Interviewer: This site on a DUF1540 domain-containing protein mixes acidic and other polar side chains with exposed hydrophobic ones. How does an antibody Fv cover the greasy parts while satisfying the polar groups beside them?

The target sequence is: MSNVMCGATNCSYNQGHVCCANTIKVGGKAATSEESTCCASFLNRAVYSNLAEYTSMRGTSKEILCNVATCNYNSADHCSLDEIEVGGSSQTSFYTETDCLSFDKLS

The starting design is: VH: QVQLVQSGAEVKKPGASVKVSCKASGYTFTDPVNHWVRQAPGQGLEWMGYIAPFNGRTKYNEKFKGKATMTSDTSASTAYMELSSLRSDDTAVYYCARGDEDSYKTPAYWGQGTTVTVSS VL: DIVMTQSPSTLSASVGDRVTITCKASQSIRKSLAWYQQKPGKAPKLLISDVSTLQSGVPSRFSGSGSGTEFTLTISSLQPDDFATYFCQQSKYYPFTFGQGTKLEIK

Modelled complex:
């Protein structure tokens, strides 16, 4: 299980800057920088309500799925890190406005 | 209105411990993170770490791992920082600060500071 | 650690002057830059977050600009209340680091 901190406070799964989702999906298959990655699990709270209250996960996700083949921490389409950070703000409206701040490009 | 009130000044001998408190009011204590920052006499600011009170997760500046321990009590809306094995170079003002709503990594609202003096 | 270098270290100016303080990061921090004001014996006060976002209650004579490695704080018409020490702070990489400070003194 992995810890996920998140700046996108208007995400349905965000509570207290932690992600409460059971599974997180990170996208950006060919990303060369963190700006080309995203959290594909982002849901706008204004549209989908507060979903964090329906989970017992308090910032510890069971899985971080990741299709970012260019990241050092991608192992068999999973993130190998014990903790990650997702970028965003209270103004994030689409998943493309998020990013994986823990991205580290393969060299 | 956001307010952070810290415990009073402390004078300690080398080898002792001190626990600084930071009582929050005017906001939901578990929504933002709580930062700790120190300022030694005549020096700049050093970020020590933060705690996310929602789940107790901490992130420390490596310089202060083993020296500082950050905790929180959500029922009392209070953050704590304990400094162990005090040395004279731990003499400083220690600030708690609430993270910015949009940039949780940015200390936004600061307590008044707690002076810790370590002398023999 | 990301080194934040401010210039000048000390700036003497008169009421009504336009002043500019520069902050340089040792590597790109994109827009993760904040500015603080500190008066003797007082806690720092956040003026600007994310390079240019002015905080509530901060006078409009303060402004920020920059991205990447170089950032500026500008006070368009200096007032008596503005004589203080100013710090920049980066929040992109752990540990978060502050500049060494710029003391703004009355000429």
């Amino acid at each position: 299980m992995s810890n996920v901190m998140c700046g996108a406070t208007n995400c349905s799964y965000n509570q207290g800057h932690v992600c409460c989702a059971n599974t997180i999906k990170v996208g950006g298959k060919a990303a060369t920088s963190e700006e080309s990655t995203c959290c594909a699990s982002f849901l706008n709270r204004a549209v989908y309500s507060n979903l964090a209250e329906y989970t017992s996960m308090r910032g510890t996700s069971k899985e971080i799925l990741c299709n970012v083949a260019t990241c050092n921490y991608n192992s068999a389409d999973h993130c190998s890190l014990d903790e990650i950070e997702v970028g965003g703000s209270s103004q994030t409206s689409f998943y493309t406005e998020t990013d994986c701040l823990s991205f580290d490009k393969l060299s | 209105q956001v307010q952070l009130v810290q415990s009073g000044a402390e004078v300690k001998k080398p080898g002792a411990s001190v626990k600084v408190s930071c009582k929050a009011s005017g906001y939901t204590f578990t929504d933002p993170v709580n930062h700790w920052v120190r300022q030694a006499p005549g020096q700049g600011l050093e970020w020590m770490g933060y705690i996310a009170p929602f789940n107790g997760r901490t992130k420390y500046n490596e310089k202060f791992k083993g020296k500082a321990t950050m905790t929180s009590d959500t029922s009392a809306s209070t953050a704590y920082m304990e400094l162990s094995s005090l040395r004279s170079d731990d003499t400083a003002v220690y600030y708690c600060a609430r993270g910015d709503e949009d940039s949780y990594k940015t200390p936004a609202y600061w307590g008044q500071g707690t002076t810790v003096t370590v002398s023999s | 650690d990301i080194v934040m270098t401010q210039s000048p270290s000390t700036l003497s100016a008169s009421v009504g002057d336009r002043v500019t303080i520069t902050c340089k990061a040792s590597q790109s921090i994109r827009k993760s830059l904040a500015w603080y004001q500190q008066k003797p014996g007082k806690a720092p006060k956040l003026l600007i977050s994310d390079v240019s976002t002015l905080q509530s209650g901060v006078p409009s004579r303060f402004s920020g600009s920059g991205s990447g490695t170089e950032f500026t704080l500008t006070i368009s018409s200096l007032q008596p209340d503005d004589f203080a020490t100013y710090f920049c702070q980066q929040s992109k990489y752990y540990p978060f680091t502050f500049g060494q400070g710029t003391k703004l003194e009355i000429k």

Designer: It begins with heavy CDR2 lying over target Met5 and Val18, heavy CDR3 reaching target His17 and Glu85, and light CDR1 facing target Glu34 and Glu35. Numbering is sequential along each chain. All structures and shifts in binding here are predictions, not measurements.

Interviewer: What happens on changing heavy Asp31 to Lys?

Designer: The calculation is indifferent, so Asp stays. This CDR1 residue hydrogen-bonds to target His17 through its backbone, which Lys does too. Elsewhere, a hydrogen bond to target Arg58 and a salt bridge to target Asp99 drop out at no evident net cost.

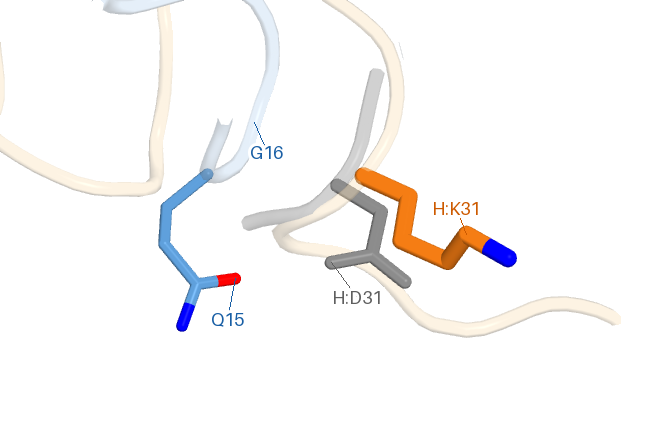
Heavy Asp31 to Lys near target Gln15 and Gly16, with the old side chain gray, the new one orange and target residues blue. In every panel, a dashed line is a polar contact in that particular model; a bond that most other predictions lack is treated as absent in the text.

Interviewer: And heavy Arg57 to Tyr, in CDR2?

Designer: That is favored and becomes the working design. Arg lies against target Asn3 and Met5 and forms a salt bridge with target Glu83. Tyr rests against all three and hydrogen-bonds to Glu83, so its ring may cover these strand residues better while still offering the acid a partner. Heavy Asp31 and Asn55 also gain hydrogen bonds, though light Arg30 loses its bridge to target Asp99.

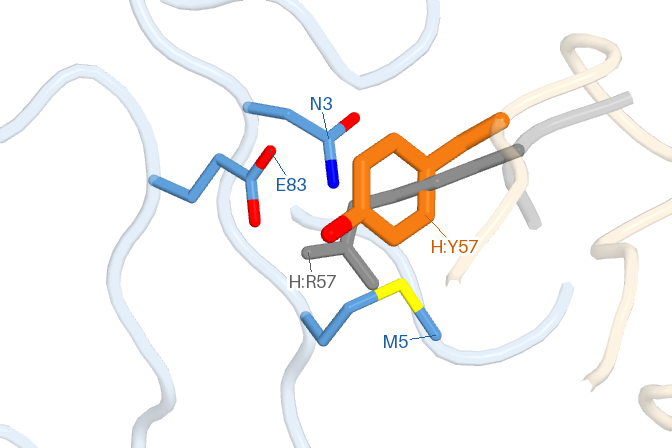
Heavy Arg57 to Tyr, with target Asn3, Met5 and Glu83.

Interviewer: How does heavy Phe54 to Leu fare in the same loop?

Designer: It is strongly disfavored. Phe spreads across target Gln15, Val18, Cys20 and Arg58, and its backbone hydrogen-bonds to that arginine. Leu reaches only Gln15 and Val18, and heavy Tyr50 comes away from target Met5. Being hydrophobic is apparently not enough to replace the broad ring.

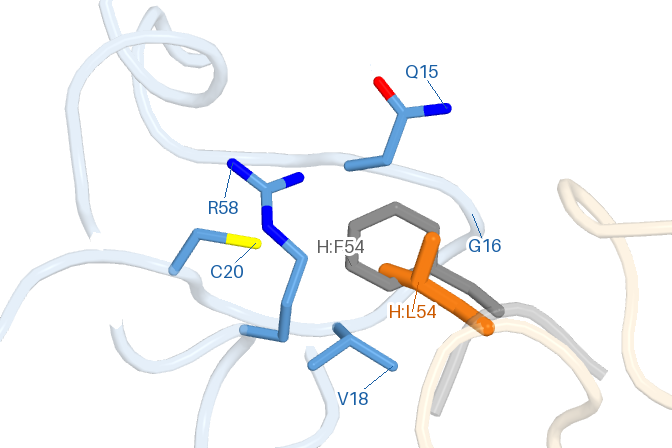
Heavy Phe54 to Leu beside target Gln15, Val18, Cys20 and Arg58.

Interviewer: What about heavy Ala52 to Phe?

Designer: The calculation disfavors it. Ala sits against target Met5, and Phe adds target His17 and Val18. However, heavy Asn55 loses its packing against target Arg58, as does heavy Tyr57 against target Glu83. The extra bulk may push its neighbors out of place.

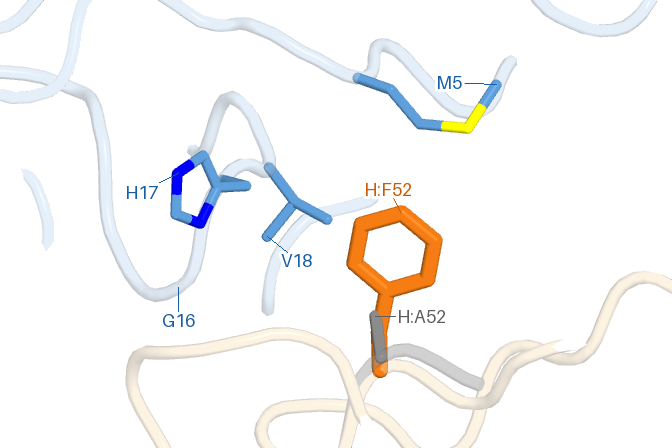
Heavy Ala52 to Phe, with target Met5, His17 and Val18.

Interviewer: In CDR3, what does heavy Tyr104 to Arg do?

Designer: It is disfavored by a wide margin. Tyr covers target Met5, Gly7 and His17 and hydrogen-bonds to target Glu85. Arg might in principle pair with that acid, but the variant has no reliably modelled arrangement from which to read new contacts.

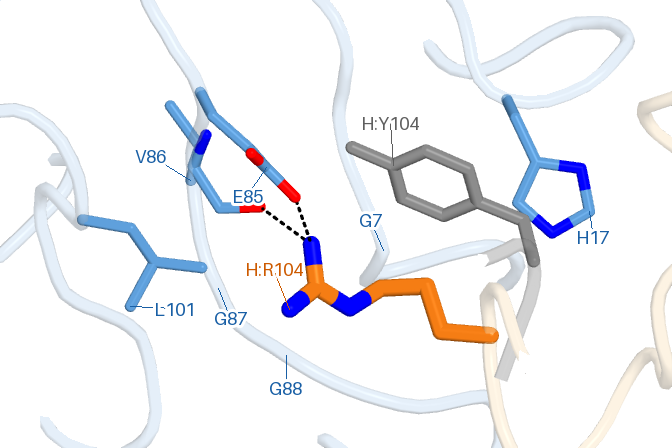
Heavy Tyr104 to Arg near target Gly7, His17, Glu85 and Leu101.

Interviewer: And heavy Tyr104 to His?

Designer: That is also heavily disfavored, and its placement is uncertain. His is aromatic but shorter, so perhaps it cannot both cover target Met5 and reach target Glu85 as Tyr does.

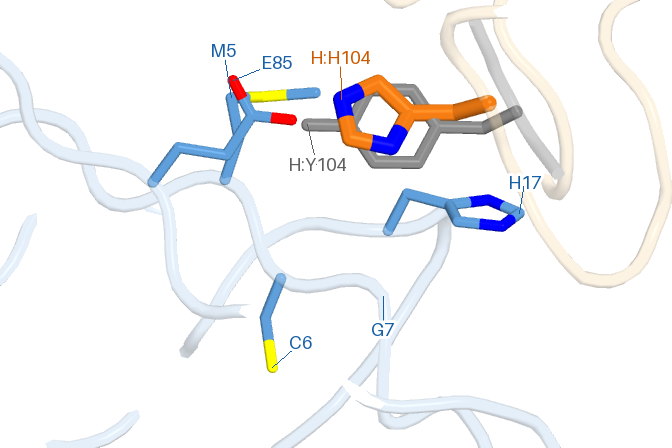
Heavy Tyr104 to His, with target Met5, Gly7, His17 and Glu85.

Interviewer: Suppose heavy Phe54 to Gln comes together with heavy Lys105 to Asn?

Designer: The calculation strongly disfavors the pair. It removes both the ring over target Val18 and Cys20 and the charge that pairs with target Glu85. No trustworthy geometry emerges, and the cost cannot be divided between the two changes.

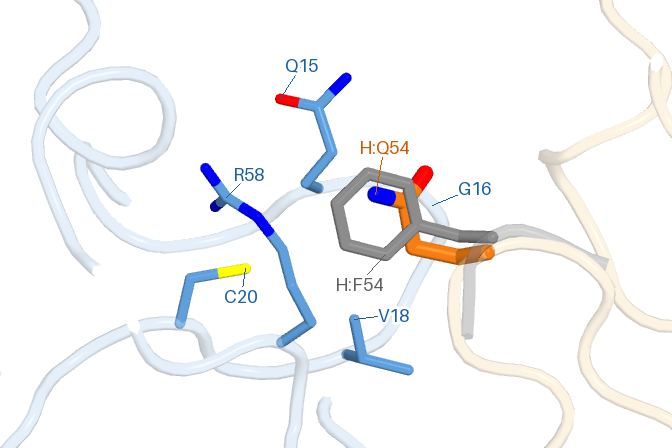
Heavy Phe54 to Gln beside target Gln15, Val18, Cys20 and Arg58.

Interviewer: What of heavy Phe54 to Val alone?

Designer: It is disfavored. Val keeps target Gln15 and Val18 but lets go of target Cys20 and Arg58, and a new backbone hydrogen bond from heavy Glu101 to target His17 apparently cannot compensate. These contacts resemble Leu's and don't explain why Val suffers less.

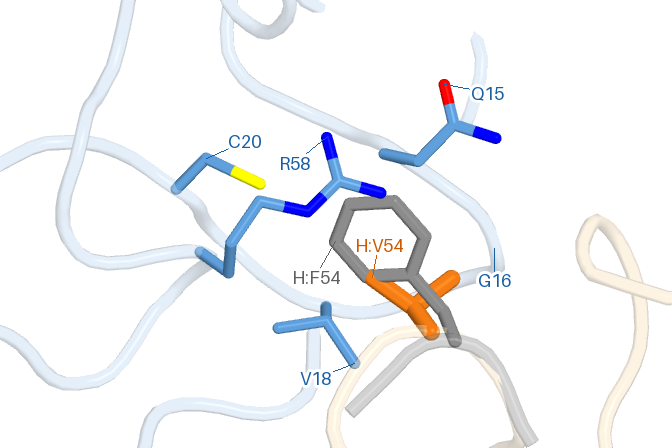
Heavy Phe54 to Val, with target Gln15, Val18, Cys20 and Arg58.

Interviewer: How about heavy Tyr104 to Asn?

Designer: This variant is sharply disfavored, so Tyr stays. Asn cannot be placed with confidence. It can form hydrogen bonds, but presumably lacks the surface and reach to span target Met5, His17 and Glu85.

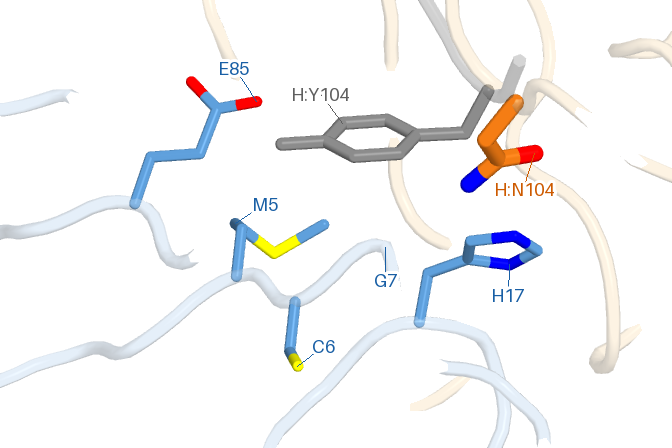
Heavy Tyr104 to Asn near target Met5, Gly7, His17 and Glu85.

Interviewer: What comes of heavy Val33 to Thr with heavy Lys105 to Arg?

Designer: The calculation favors them, and both enter the working design. Thr, like Val, only grazes target Met5 and His17, while Arg preserves the salt bridge to target Glu85. Heavy Tyr104 gains contact with target Cys6, and heavy Asp31 loses its hydrogen bond to target Gln15. Arginine's broad charged group may suit the acid, but neither change can be credited alone.

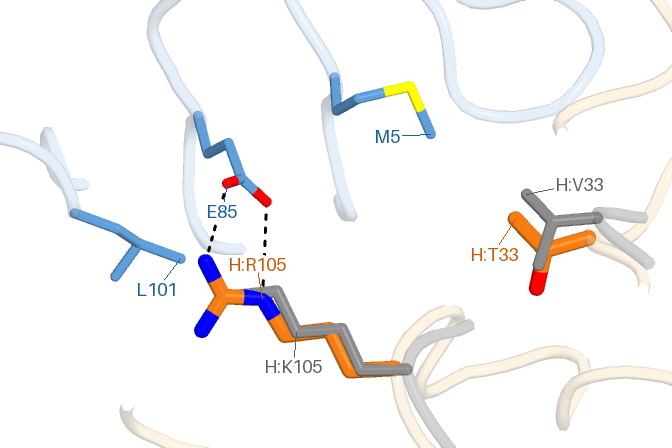
Heavy Lys105 to Arg and Val33 to Thr, with target Met5, Glu85 and Leu101.

Interviewer: And heavy Glu101 to Tyr?

Designer: It comes out about level, so Glu remains. Glu only brushes target Thr9 and His17. Tyr hydrogen-bonds to that histidine through its backbone, which suggests the ring itself has little to do here.

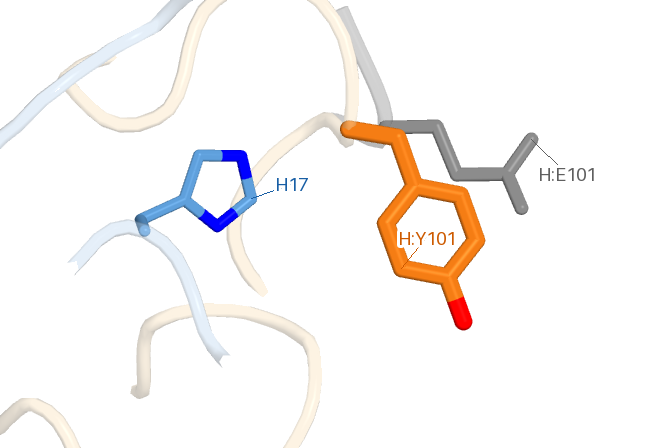
Heavy Glu101 to Tyr beside target His17.

Interviewer: What about heavy Asp31 to Asn plus heavy Tyr57 to Val?

Designer: Together they are disfavored. Asn hydrogen-bonds to target Gln15, which Asp only skims. But Val gives up target Met5 and Glu83 and hardly reaches target Asn3, which also loses its hydrogen bond from heavy Asn55. Losing Tyr seems the likelier cause, though this variant doesn't isolate it.

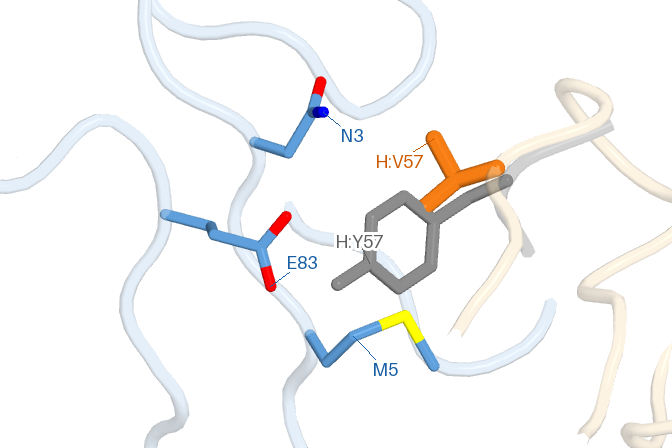
Heavy Tyr57 to Val, with target Asn3, Met5 and Glu83.

Interviewer: How does heavy Arg105 to Lys do alongside light Tyr94 to Phe?

Designer: The calculation disfavors that combination. Lys still forms the salt bridge with target Glu85 and also lies against it. Phe, in light CDR3, still touches that glutamate but has no hydroxyl to hydrogen-bond with it. Heavy Asp102 also loses its bond to the backbone of target Ser90. Either change could be responsible.

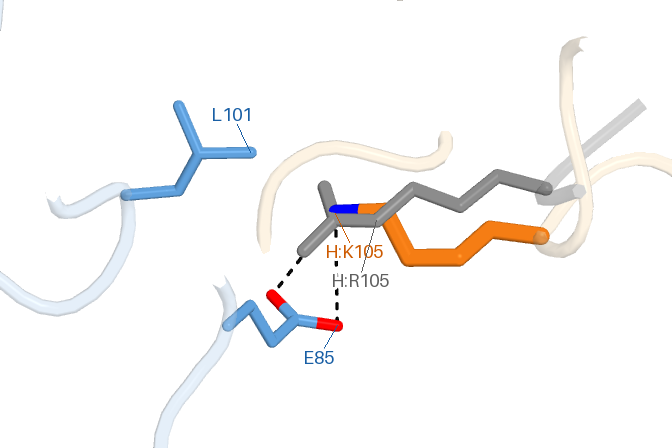
Heavy Arg105 to Lys near target Glu85 and Leu101.

Interviewer: And heavy Glu101 to Asp with light Val51 to Ala?

Designer: The pair is neither favored nor disfavored, and isn't carried forward. Asp makes a backbone hydrogen bond to target His17, just as Tyr does there. Light position 51, in CDR2, has no lasting contact with the target as either Val or Ala.

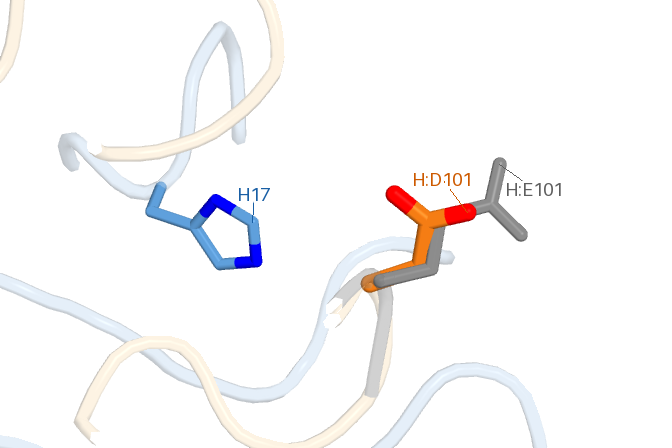
Heavy Glu101 to Asp beside target His17.

Interviewer: What does heavy Asn55 to Gly do?

Designer: It is disfavored. Asn hydrogen-bonds to target Asn3 and the backbone of target Arg58, while nestling against Arg58 and target Val18. Gly retains only a faint touch on Arg58. Those lost contacts probably account for the result, perhaps along with a floppier loop.

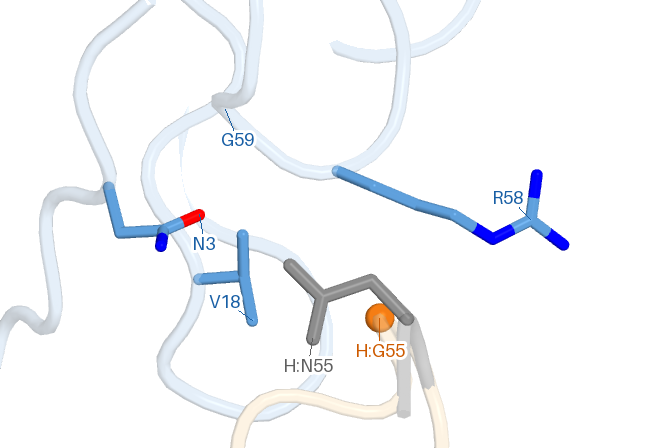
Heavy Asn55 to Gly, with target Asn3, Val18, Arg58 and Gly59.

Interviewer: What about heavy Tyr57 to Glu?

Designer: The calculation disfavors it heavily, and yields no dependable structure. The change removes the ring covering target Asn3 and Met5 and would put a negative charge near target Glu83, so repulsion may compound the lost packing.

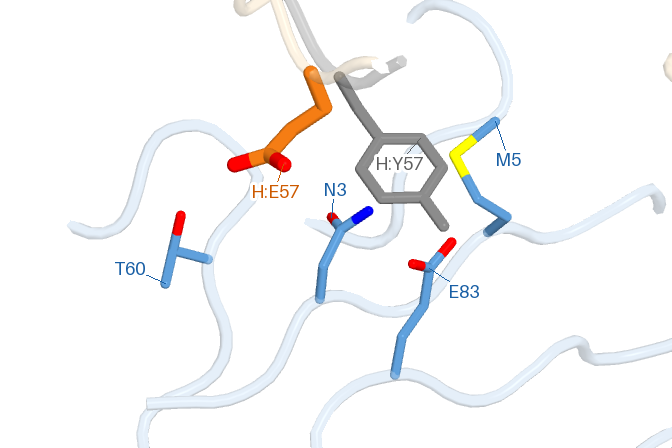
Heavy Tyr57 to Glu near target Asn3, Met5, Thr60 and Glu83.

Interviewer: And heavy Phe54 to Thr?

Designer: That is disfavored. Thr holds target Gln15 and Val18 but loses target Gly16, Cys20 and Arg58, including the backbone hydrogen bond. Like Leu and Val, it seems too small to span the patch.

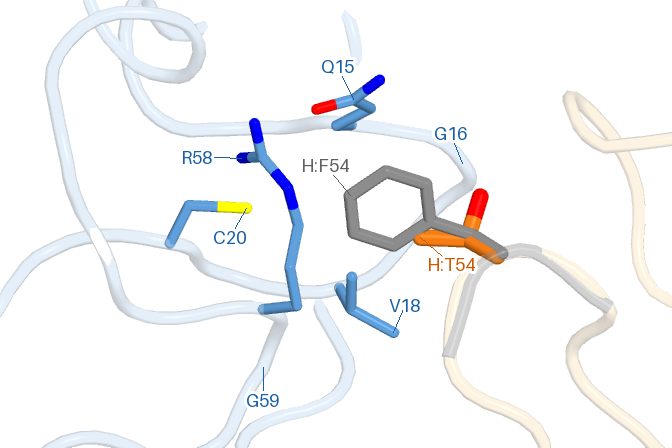
Heavy Phe54 to Thr, with target Gln15, Gly16, Val18, Cys20 and Arg58.

Interviewer: How does light Ser32 to Phe fare?

Designer: It is favored and joins the working design. Ser, in light CDR1, makes no consistent contact, whereas Phe reaches target Leu101. Covering that hydrophobic loop residue with a ring plausibly supplies the gain.

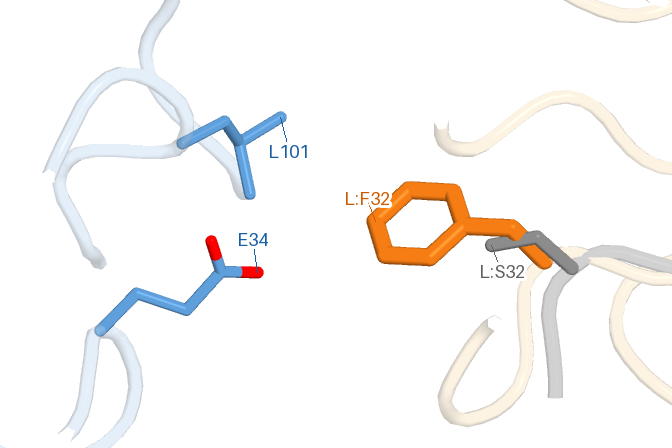
Light Ser32 to Phe beside target Glu34 and Leu101.

Interviewer: Which design comes out best overall?

Designer: The one carrying heavy Val33 to Thr, heavy Arg57 to Tyr, heavy Lys105 to Arg and light Ser32 to Phe. The calculation strongly favors it over the start, although confidence in its predicted interface is only moderate.

Its sequence is: VH: QVQLVQSGAEVKKPGASVKVSCKASGYTFTDPTNHWVRQAPGQGLEWMGYIAPFNGYTKYNEKFKGKATMTSDTSASTAYMELSSLRSDDTAVYYCARGDEDSYRTPAYWGQGTTVTVSS VL: DIVMTQSPSTLSASVGDRVTITCKASQSIRKFLAWYQQKPGKAPKLLISDVSTLQSGVPSRFSGSGSGTEFTLTISSLQPDDFATYFCQQSKYYPFTFGQGTKLEIK

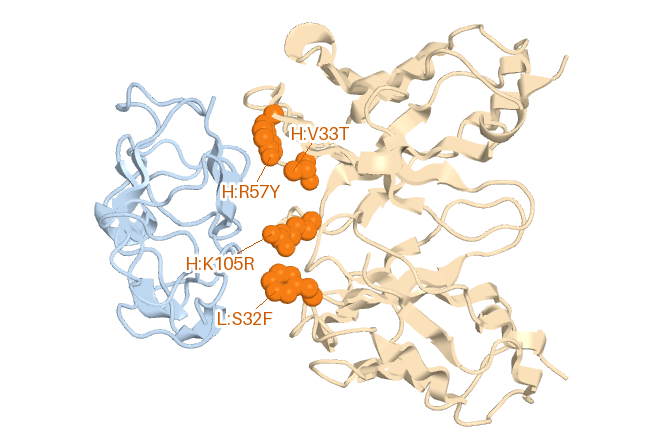
The whole final complex, with the target pale blue, the binder pale orange and side chains that differ from the start as orange spheres.

Interviewer: So what does this target want from a binder?

Designer: The predictions favor aromatic rings over its hydrophobic patches: heavy Phe54 across target Val18 and Cys20, and light Phe32 on target Leu101. Where a patch borders an acid, they favor tyrosine. Heavy Tyr57 and Tyr104 both cover target Met5 while hydrogen-bonding to target Glu83 and Glu85, respectively. Beside those rings, they prefer small Ala at heavy 52 and hydrogen-bonding Asn at heavy 55.

Around target Glu85, the favored arrangement has positive heavy Arg105 and the hydroxyl of light Tyr94, though that evidence comes from paired changes. Light Arg30 and Lys92 meet the acidic helix at target Glu34 in the model, but no variant probes them. Heavy positions 31 and 101 tolerate the single changes made there without gaining from them.

The predictions argue against smaller side chains at heavy 54, replacing the tyrosine at heavy 104, an acid at heavy 57, Gly at heavy 55, or a bulky ring at heavy 52. Added bulk seems to pay where it reaches uncovered target surface and leaves its neighbors' packing intact.